Nanobody recognition of a helical site on a Pseudonocardia DUF2795 protein

The target, a DUF2795 domain-containing protein from Pseudonocardia, presents a largely helical site where leucines and a methionine lie among aspartate, glutamate and arginine side chains. A binder must cover the nonpolar surface without stripping the neighbouring charges of water and leaving them unpartnered. Every structure and outcome described here is computed, and none is measured.

Target sequence, possibly a single domain: MGSRFHDSTADAIPGAVRRLTLEFPAMPRPEVVQVVRASRSDLAGVPTGAVPELLERLARERLLMRAE

Starting nanobody, the first lead: QVQLVESGGGLVQAGGSLRLSCAASGSLSSFIAVGWYRQAPGKERELVAAIFILTGSTYYADSVKGRFTISRDNAKNTVYLQMNSLKPEDTAVYYCAALHRRSSQWYWGQGTQVTVSS

Here is the predicted structure of the unmutated complex.
Amino acid sequence: MGSRFHDSTADAIPGAVRRLTLEFPAMPRPEVVQVVRASRSDLAGVPTGAVPELLERLARERLLMRAE
Amino acid sequence: QVQLVESGGGLVQAGGSLRLSCAASGSLSSFIAVGWYRQAPGKERELVAAIFILTGSTYYADSVKGRFTISRDNAKNTVYLQMNSLKPEDTAVYYCAALHRRSSQWYWGQGTQVTVSS
């Protein structure tokens, strides 16, 4: 169920990591990667074509919660 | 257990307005995000709008931008969807869904019917 089906989410992960690493320069890149991957998992089973935008927004929210 | 209860659905004429409510059994701060989904007969469930609880950042599907507004009232543990300029194609069952912060579990309401007549 959690595998990707040729949707744009595979293309969105590297972009989200790149942008979020710049946005959170004090956060190690491996941690940003982990948060983005966890956020993708949180969207498993959500029937939506908006996953690329939601992925980055959800990951940002999680990173902000960690920075507090 | 987290419970989400939707209300505010009904029958409305095209061009009209409705406000949906999603009351949570606990504090909204326990969620990362709360969203509204809709499903019309024979169609897949689609995300309509979402609000991210820490930042207040919002998301809208292109089909509803400028017509729908998601908001929240933290004191009432409630998220709202204000639906203006309603069209027959907005007819669907609307579901509230929330992603729990600590468990990473999604919680869903039972849905509320919105019917827009021409």

Numbering runs sequentially along each chain and follows no antibody convention.

(1) Checked in silico, T55M looks like a downgrade. In CDR2, the binder's Thr55 hydrogen-bonds to target Glu61 through both backbone and side chain. Methionine keeps the backbone bond and reaches target Leu64, but that nonpolar contact apparently fails to repay the lost hydroxyl.

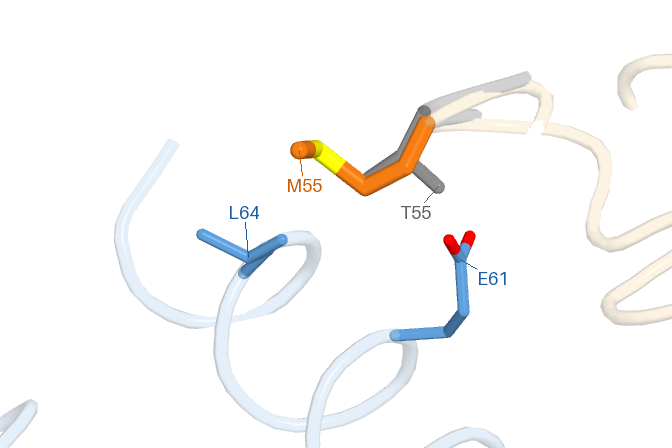
T55M beside target Glu61 and Leu64, with the old side chain gray, the new one orange and target residues blue. Each close-up shows one of several predicted models, with close polar atoms joined by dashes; the text counts only contacts that most of the models share.

(2) With L99R, the predicted hold on the target is looser. The binder's Leu99, in CDR3, rests against target Asp42 and Leu58. The arginine variant cannot be placed reliably, so no new contacts explain the decline.

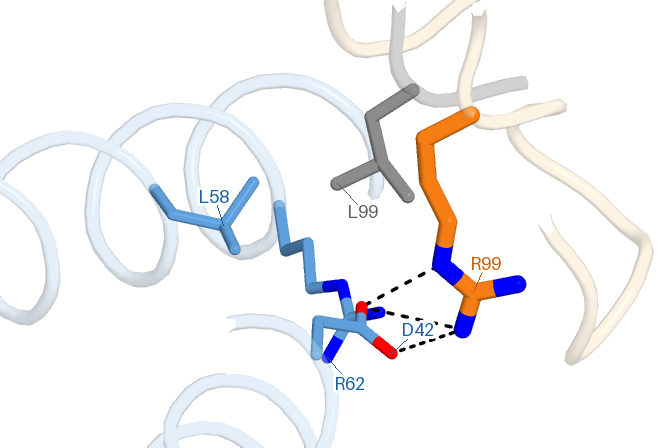
L99R with target Asp42, Leu58 and Arg62.

(3) F52R is predicted to be strongly affinity-reducing. Phe52 in CDR2 covers target Arg57, Leu58 and Glu61. The variant's position on the target is uncertain, but a charge probably suits this leucine-centred patch poorly.

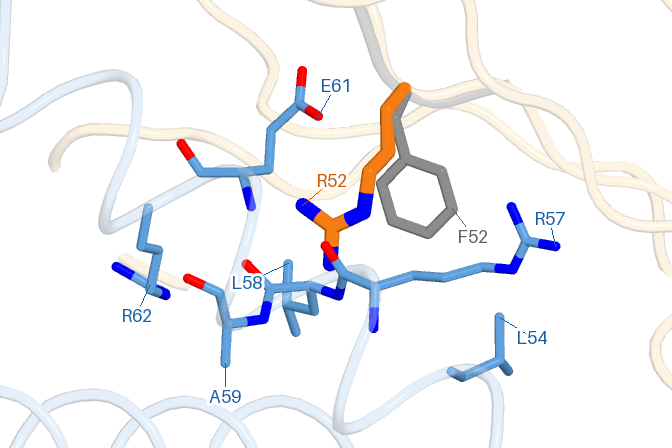
F52R laid onto the earlier design's pose, with target Leu54, Arg57, Leu58, Glu61 and Arg62.

(4) In silico, F52L + T55M + Q105L looks like an upgrade and becomes the current lead. The binder's Leu52 adds target Leu54 to phenylalanine's contacts, Met55 reaches target Leu64 and Met65, and CDR3 position 105 still has no lasting partner. The nanobody also resettles: its framework Tyr37 and Leu47 meet target Pro47, its Ile32 exchanges target Glu61 and Arg62 for Asp42, and its Leu54 loses a backbone bond to Glu61. This comparison cannot credit any single mutation.

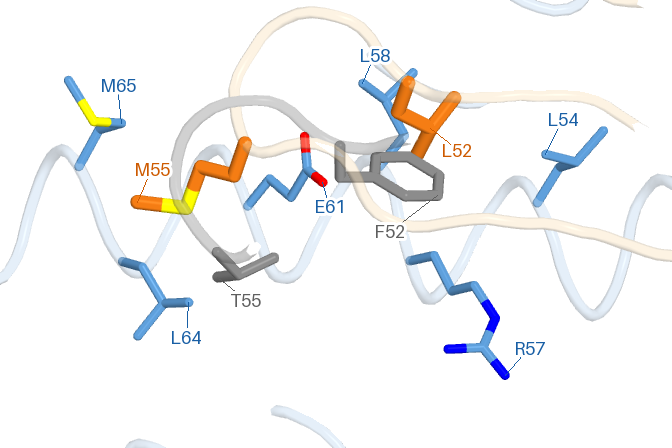
F52L + T55M with target Leu54, Arg57, Leu58, Glu61, Leu64 and Met65.

(5) Y59W leaves the modelled hold essentially unchanged, and tyrosine stays. Either ring at this CDR2 position lies against target Ala50, Glu53 and Leu54. Tryptophan adds a hydrogen bond to Glu53, which may merely replace one to water.

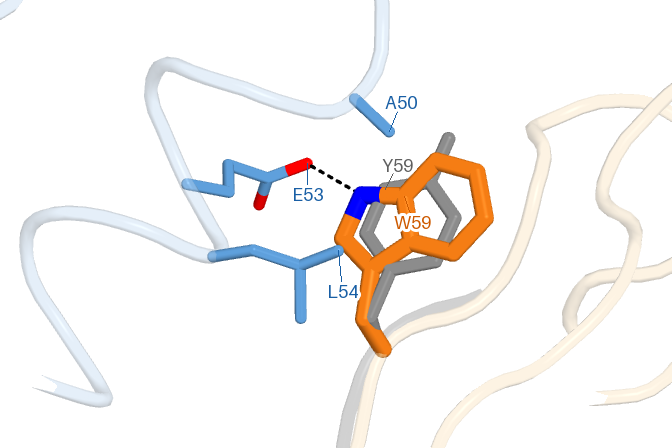
Y59W with target Ala50, Glu53 and Leu54.

(6) A33I is predicted to be affinity-enhancing and joins the lead. Ala33 in CDR1 makes no persistent contact, whereas the longer isoleucine reaches target Leu54. It probably fills a gap over this nonpolar side chain, which the binder's Leu52 and Tyr59 also touch.

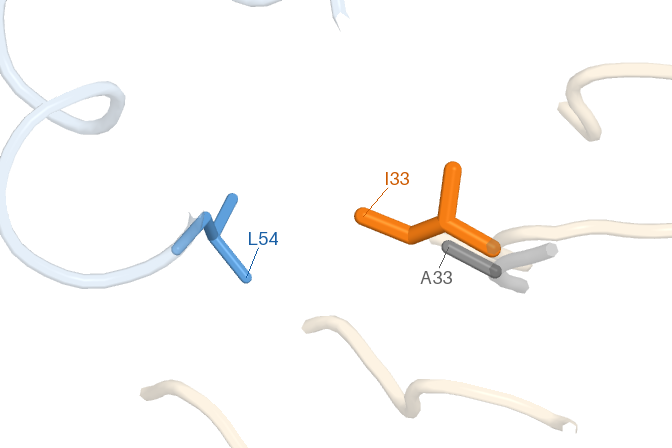
A33I with target Leu54.

(7) M55V looks like a large downgrade in silico. Valine still touches target Glu61 but lacks methionine's backbone bond to it and its reach to Leu64 and Met65. The binder's Ile33 and Leu52 also leave target Leu54, suggesting that this short, branched residue unsettles the present arrangement.

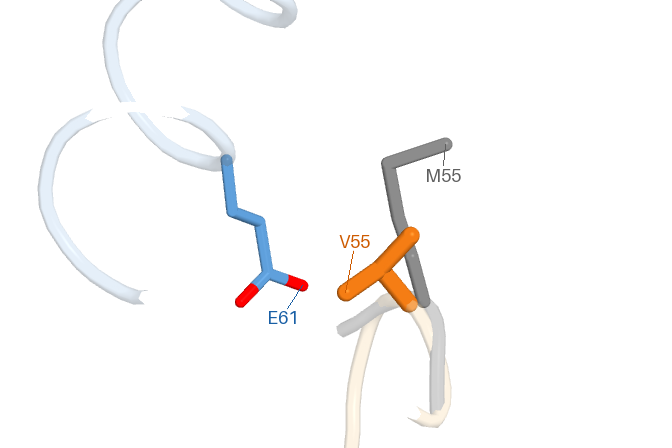
M55V with target Glu61, the old binder laid onto the new pose.

(8) T58N gives a looser predicted hold. Both residues at this CDR2 position only graze target Glu53 and Arg57, and the binder's Leu99 actually gains contact with target Asp42. The contacts do not explain the loss.

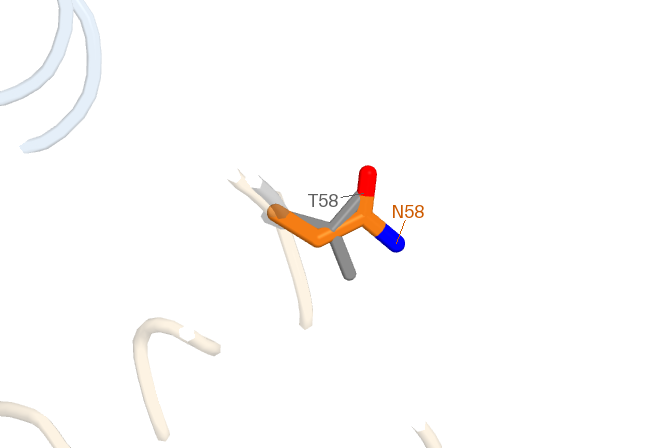
T58N, with no target residue near enough to be drawn.

(9) The reversion L52F is computed to be strongly affinity-reducing. Phenylalanine keeps target Leu54, Arg57 and Leu58 but loses Glu61. The binder's Ile32, Ile33 and Leu54 each lose a partner, although CDR3 gains contacts with target Asp42. The ring seems too bulky for the current lead, and this single change shows that leucine matters here.

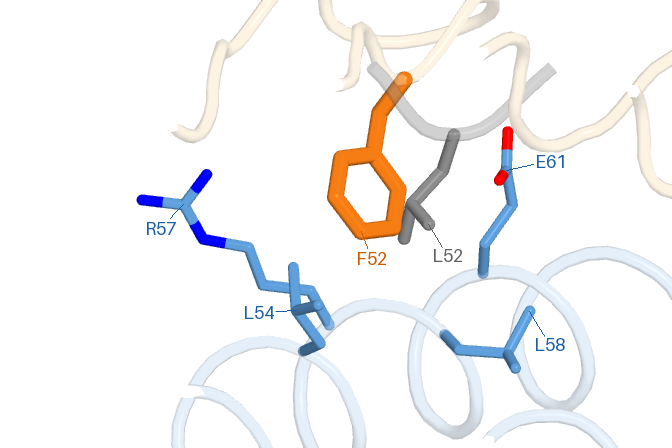
L52F with target Leu54, Arg57, Leu58 and Glu61.

(10) Checked in silico with Ile33 present, Y59W looks like a wash. Tryptophan again keeps tyrosine's contacts with target Ala50, Glu53 and Leu54 and bonds to Glu53. Either aromatic ring seems adequate, and tyrosine remains.

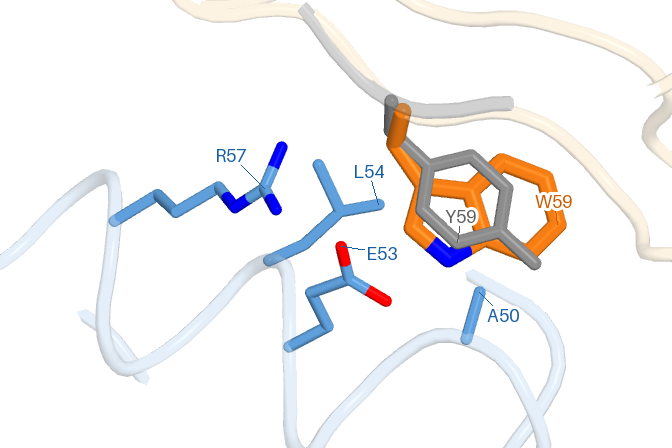
Y59W with target Ala50, Glu53, Leu54 and Arg57.

(11) Under L54P, the modelled hold is much looser. The binder's Leu54, in CDR2, spans target Glu61, Arg62 and Met65. Proline retains only Met65, which the neighbouring binder Met55 loses. Its short ring and constrained backbone probably both hinder the fit.

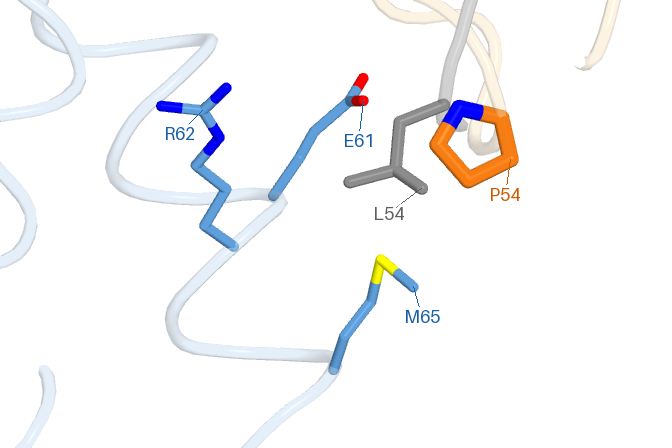
L54P with target Glu61, Arg62 and Met65.

(12) L54W is predicted to be strongly affinity-reducing. Tryptophan likewise keeps only target Met65, while the binder's Ile32, Leu52 and Met55 each shed a contact. Since a smaller and a larger residue both fare badly, the position appears to depend on leucine's shape.

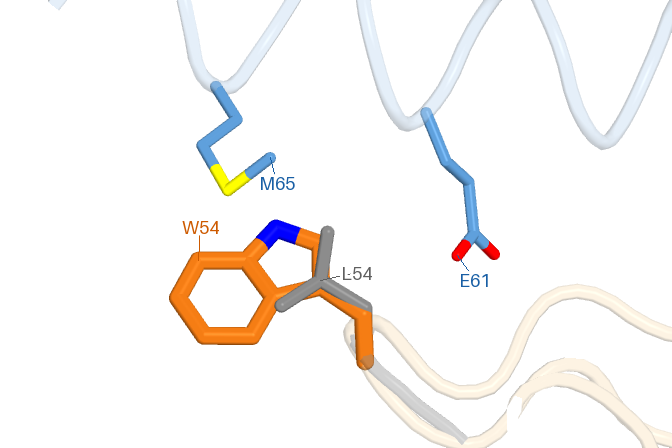
L54W with target Glu61 and Met65, the old binder laid onto the new pose.

(13) In silico, T58D looks like a downgrade. Where threonine only skirts target Glu53 and Arg57, aspartate gains a backbone hydrogen bond to Arg57. That does not explain the decline, though together with the asparagine result it hints that threonine's branched shape supports the binder's own structure.

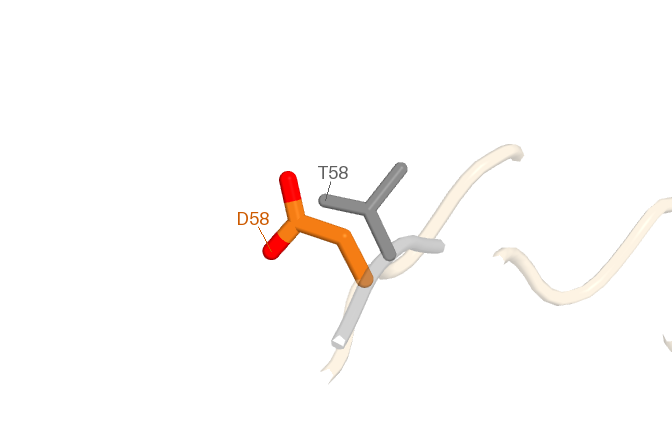
T58D, with no target residue within drawing distance.

(14) I32L makes the predicted hold far looser. Ile32 in CDR1 bridges target Asp42 and Leu58, but leucine keeps only Leu58. The binder's Ile33 and Leu52 lose target Leu54, and its own Leu54 loses target Arg62. The two residues are isomers, so the position of the branch probably matters.

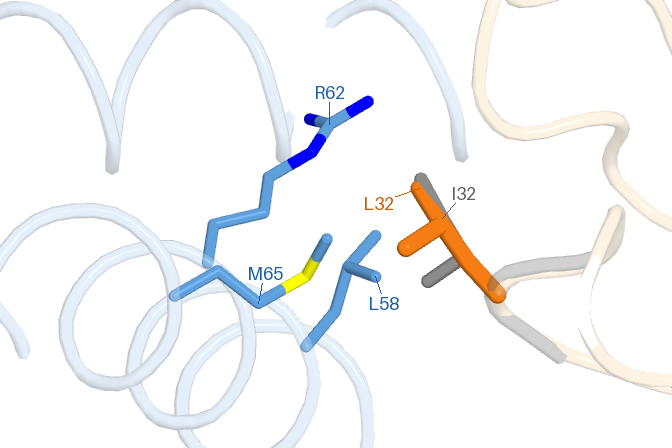
I32L with target Leu58, Arg62 and Met65, the old binder laid onto the new pose.

(15) L99R, made in the current lead, is computed to be affinity-enhancing and is carried forward. Leucine by now only brushes target Asp42. Arginine lies along it and hydrogen-bonds to the backbones of target Asp42 and Ala44, whose carbonyls suit its guanidinium donors. The contrast with variant 2 suggests that the intervening mutations have put these partners within reach.

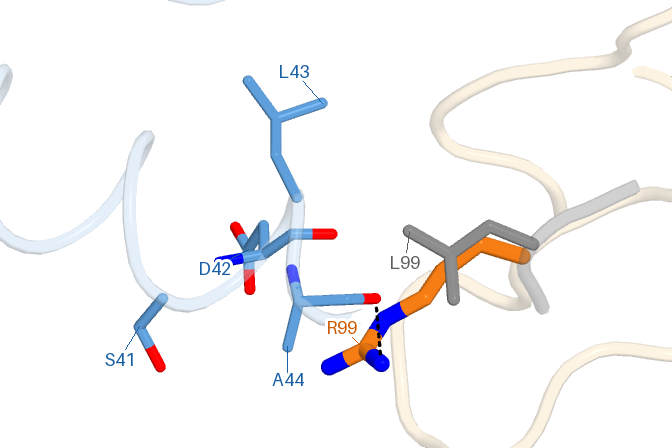
L99R with target Ser41, Asp42, Leu43 and Ala44.

(16) S57R looks like a major downgrade in silico. The binder's Ser57, in CDR2, touches target Arg57 and bonds to Glu61 through both backbone and hydroxyl. Arginine, despite its complementary charge, touches Glu61 without either bond. The binder's Met55 also loses its bond to Glu61, and its Leu54 leaves target Arg62 and Met65. The long side chain probably crowds the loop.

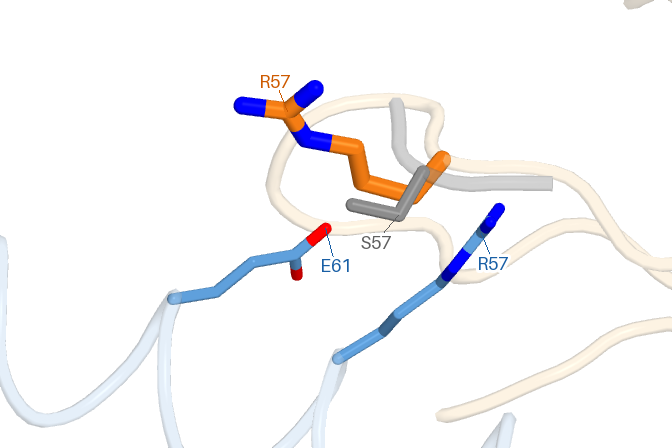
S57R with target Arg57 and Glu61.

(17) With G56A + Y59T + R99M, the modelled hold is much looser. Binder position 56 loses its backbone bond to target Glu61. Thr59 bonds to target Glu53 and touches Arg57 but abandons Ala50 and Leu54. Met99 contacts target Asp42 and Leu58 without arginine's hydrogen bonds. New bonds from the binder's Ser104 and Trp106 to Asp42 evidently do not compensate, and the loss cannot be assigned to one mutation.

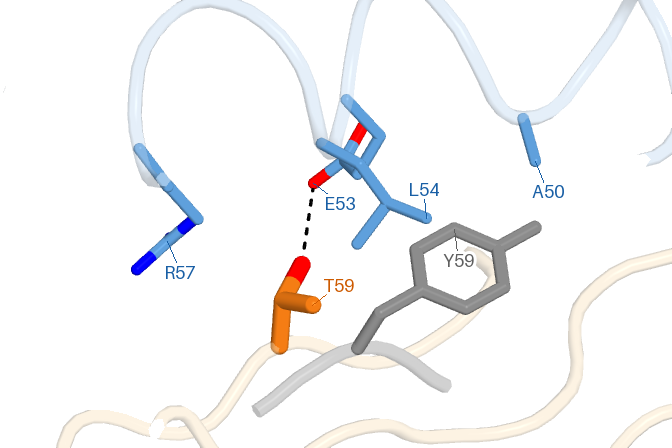
Y59T with target Ala50, Glu53, Leu54 and Arg57.

(18) R99A is predicted to be affinity-reducing. Alanine scarcely reaches target Asp42 and forfeits both of arginine's backbone partners. The binder's Gly56 and Trp106 lose bonds to target Glu61 and Ala44 respectively, although its Tyr37 gains one to Gly45. Arginine therefore appears to anchor CDR3 in this arrangement.

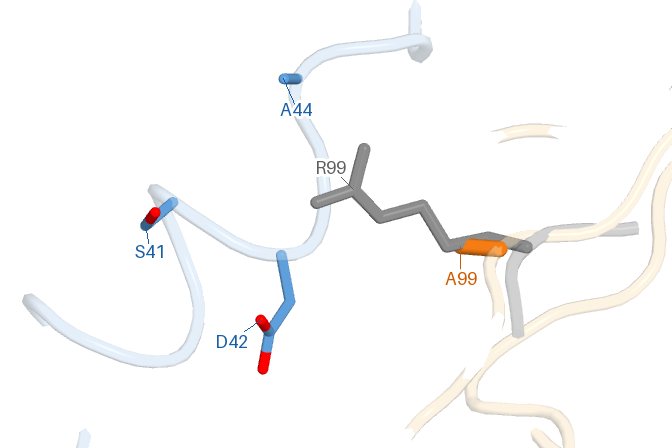
R99A with target Ser41, Asp42 and Ala44.

The best design overall is variant 15, carrying A33I + F52L + T55M + L99R + Q105L. It is predicted to bind far better than the starting nanobody, and its interface is modelled with confidence.

Final sequence: QVQLVESGGGLVQAGGSLRLSCAASGSLSSFIIVGWYRQAPGKERELVAAILILMGSTYYADSVKGRFTISRDNAKNTVYLQMNSLKPEDTAVYYCAARHRRSSLWYWGQGTQVTVSS

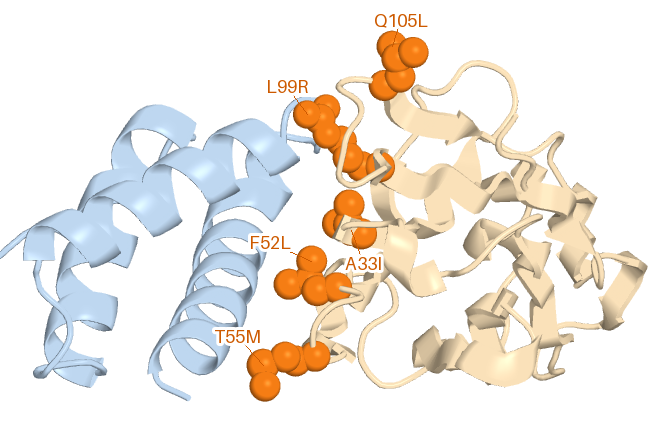
The final complex, with the target pale blue, the binder pale orange and side chains that differ from the start as orange spheres.

The predictions favor closely fitted aliphatic side chains over the target's nonpolar centre: binder Ile32, Ile33 and Leu52 against target Leu54 and Leu58, and binder Leu54 and Met55 toward target Leu64 and Met65. Tyrosine or tryptophan serves at binder position 59, while framework Tyr37 and Leu47 cover target Pro47. Two polar anchors complete the interface. Target Glu61 accepts hydrogen bonds from the binder's backbone at 55 to 57 and from its Ser57 hydroxyl, and the target backbone at Asp42 and Ala44 pairs with binder Arg99, assisted by Trp106.

On the binder, the predictions argue against phenylalanine or arginine at 52, proline or tryptophan at 54, valine at 55, arginine at 57, leucine at 32, alanine at 99 and asparagine or aspartate in place of Thr58. They favor Met55 and Arg99 only in the context of the other mutations, since each alone lowers the predicted affinity of the starting nanobody.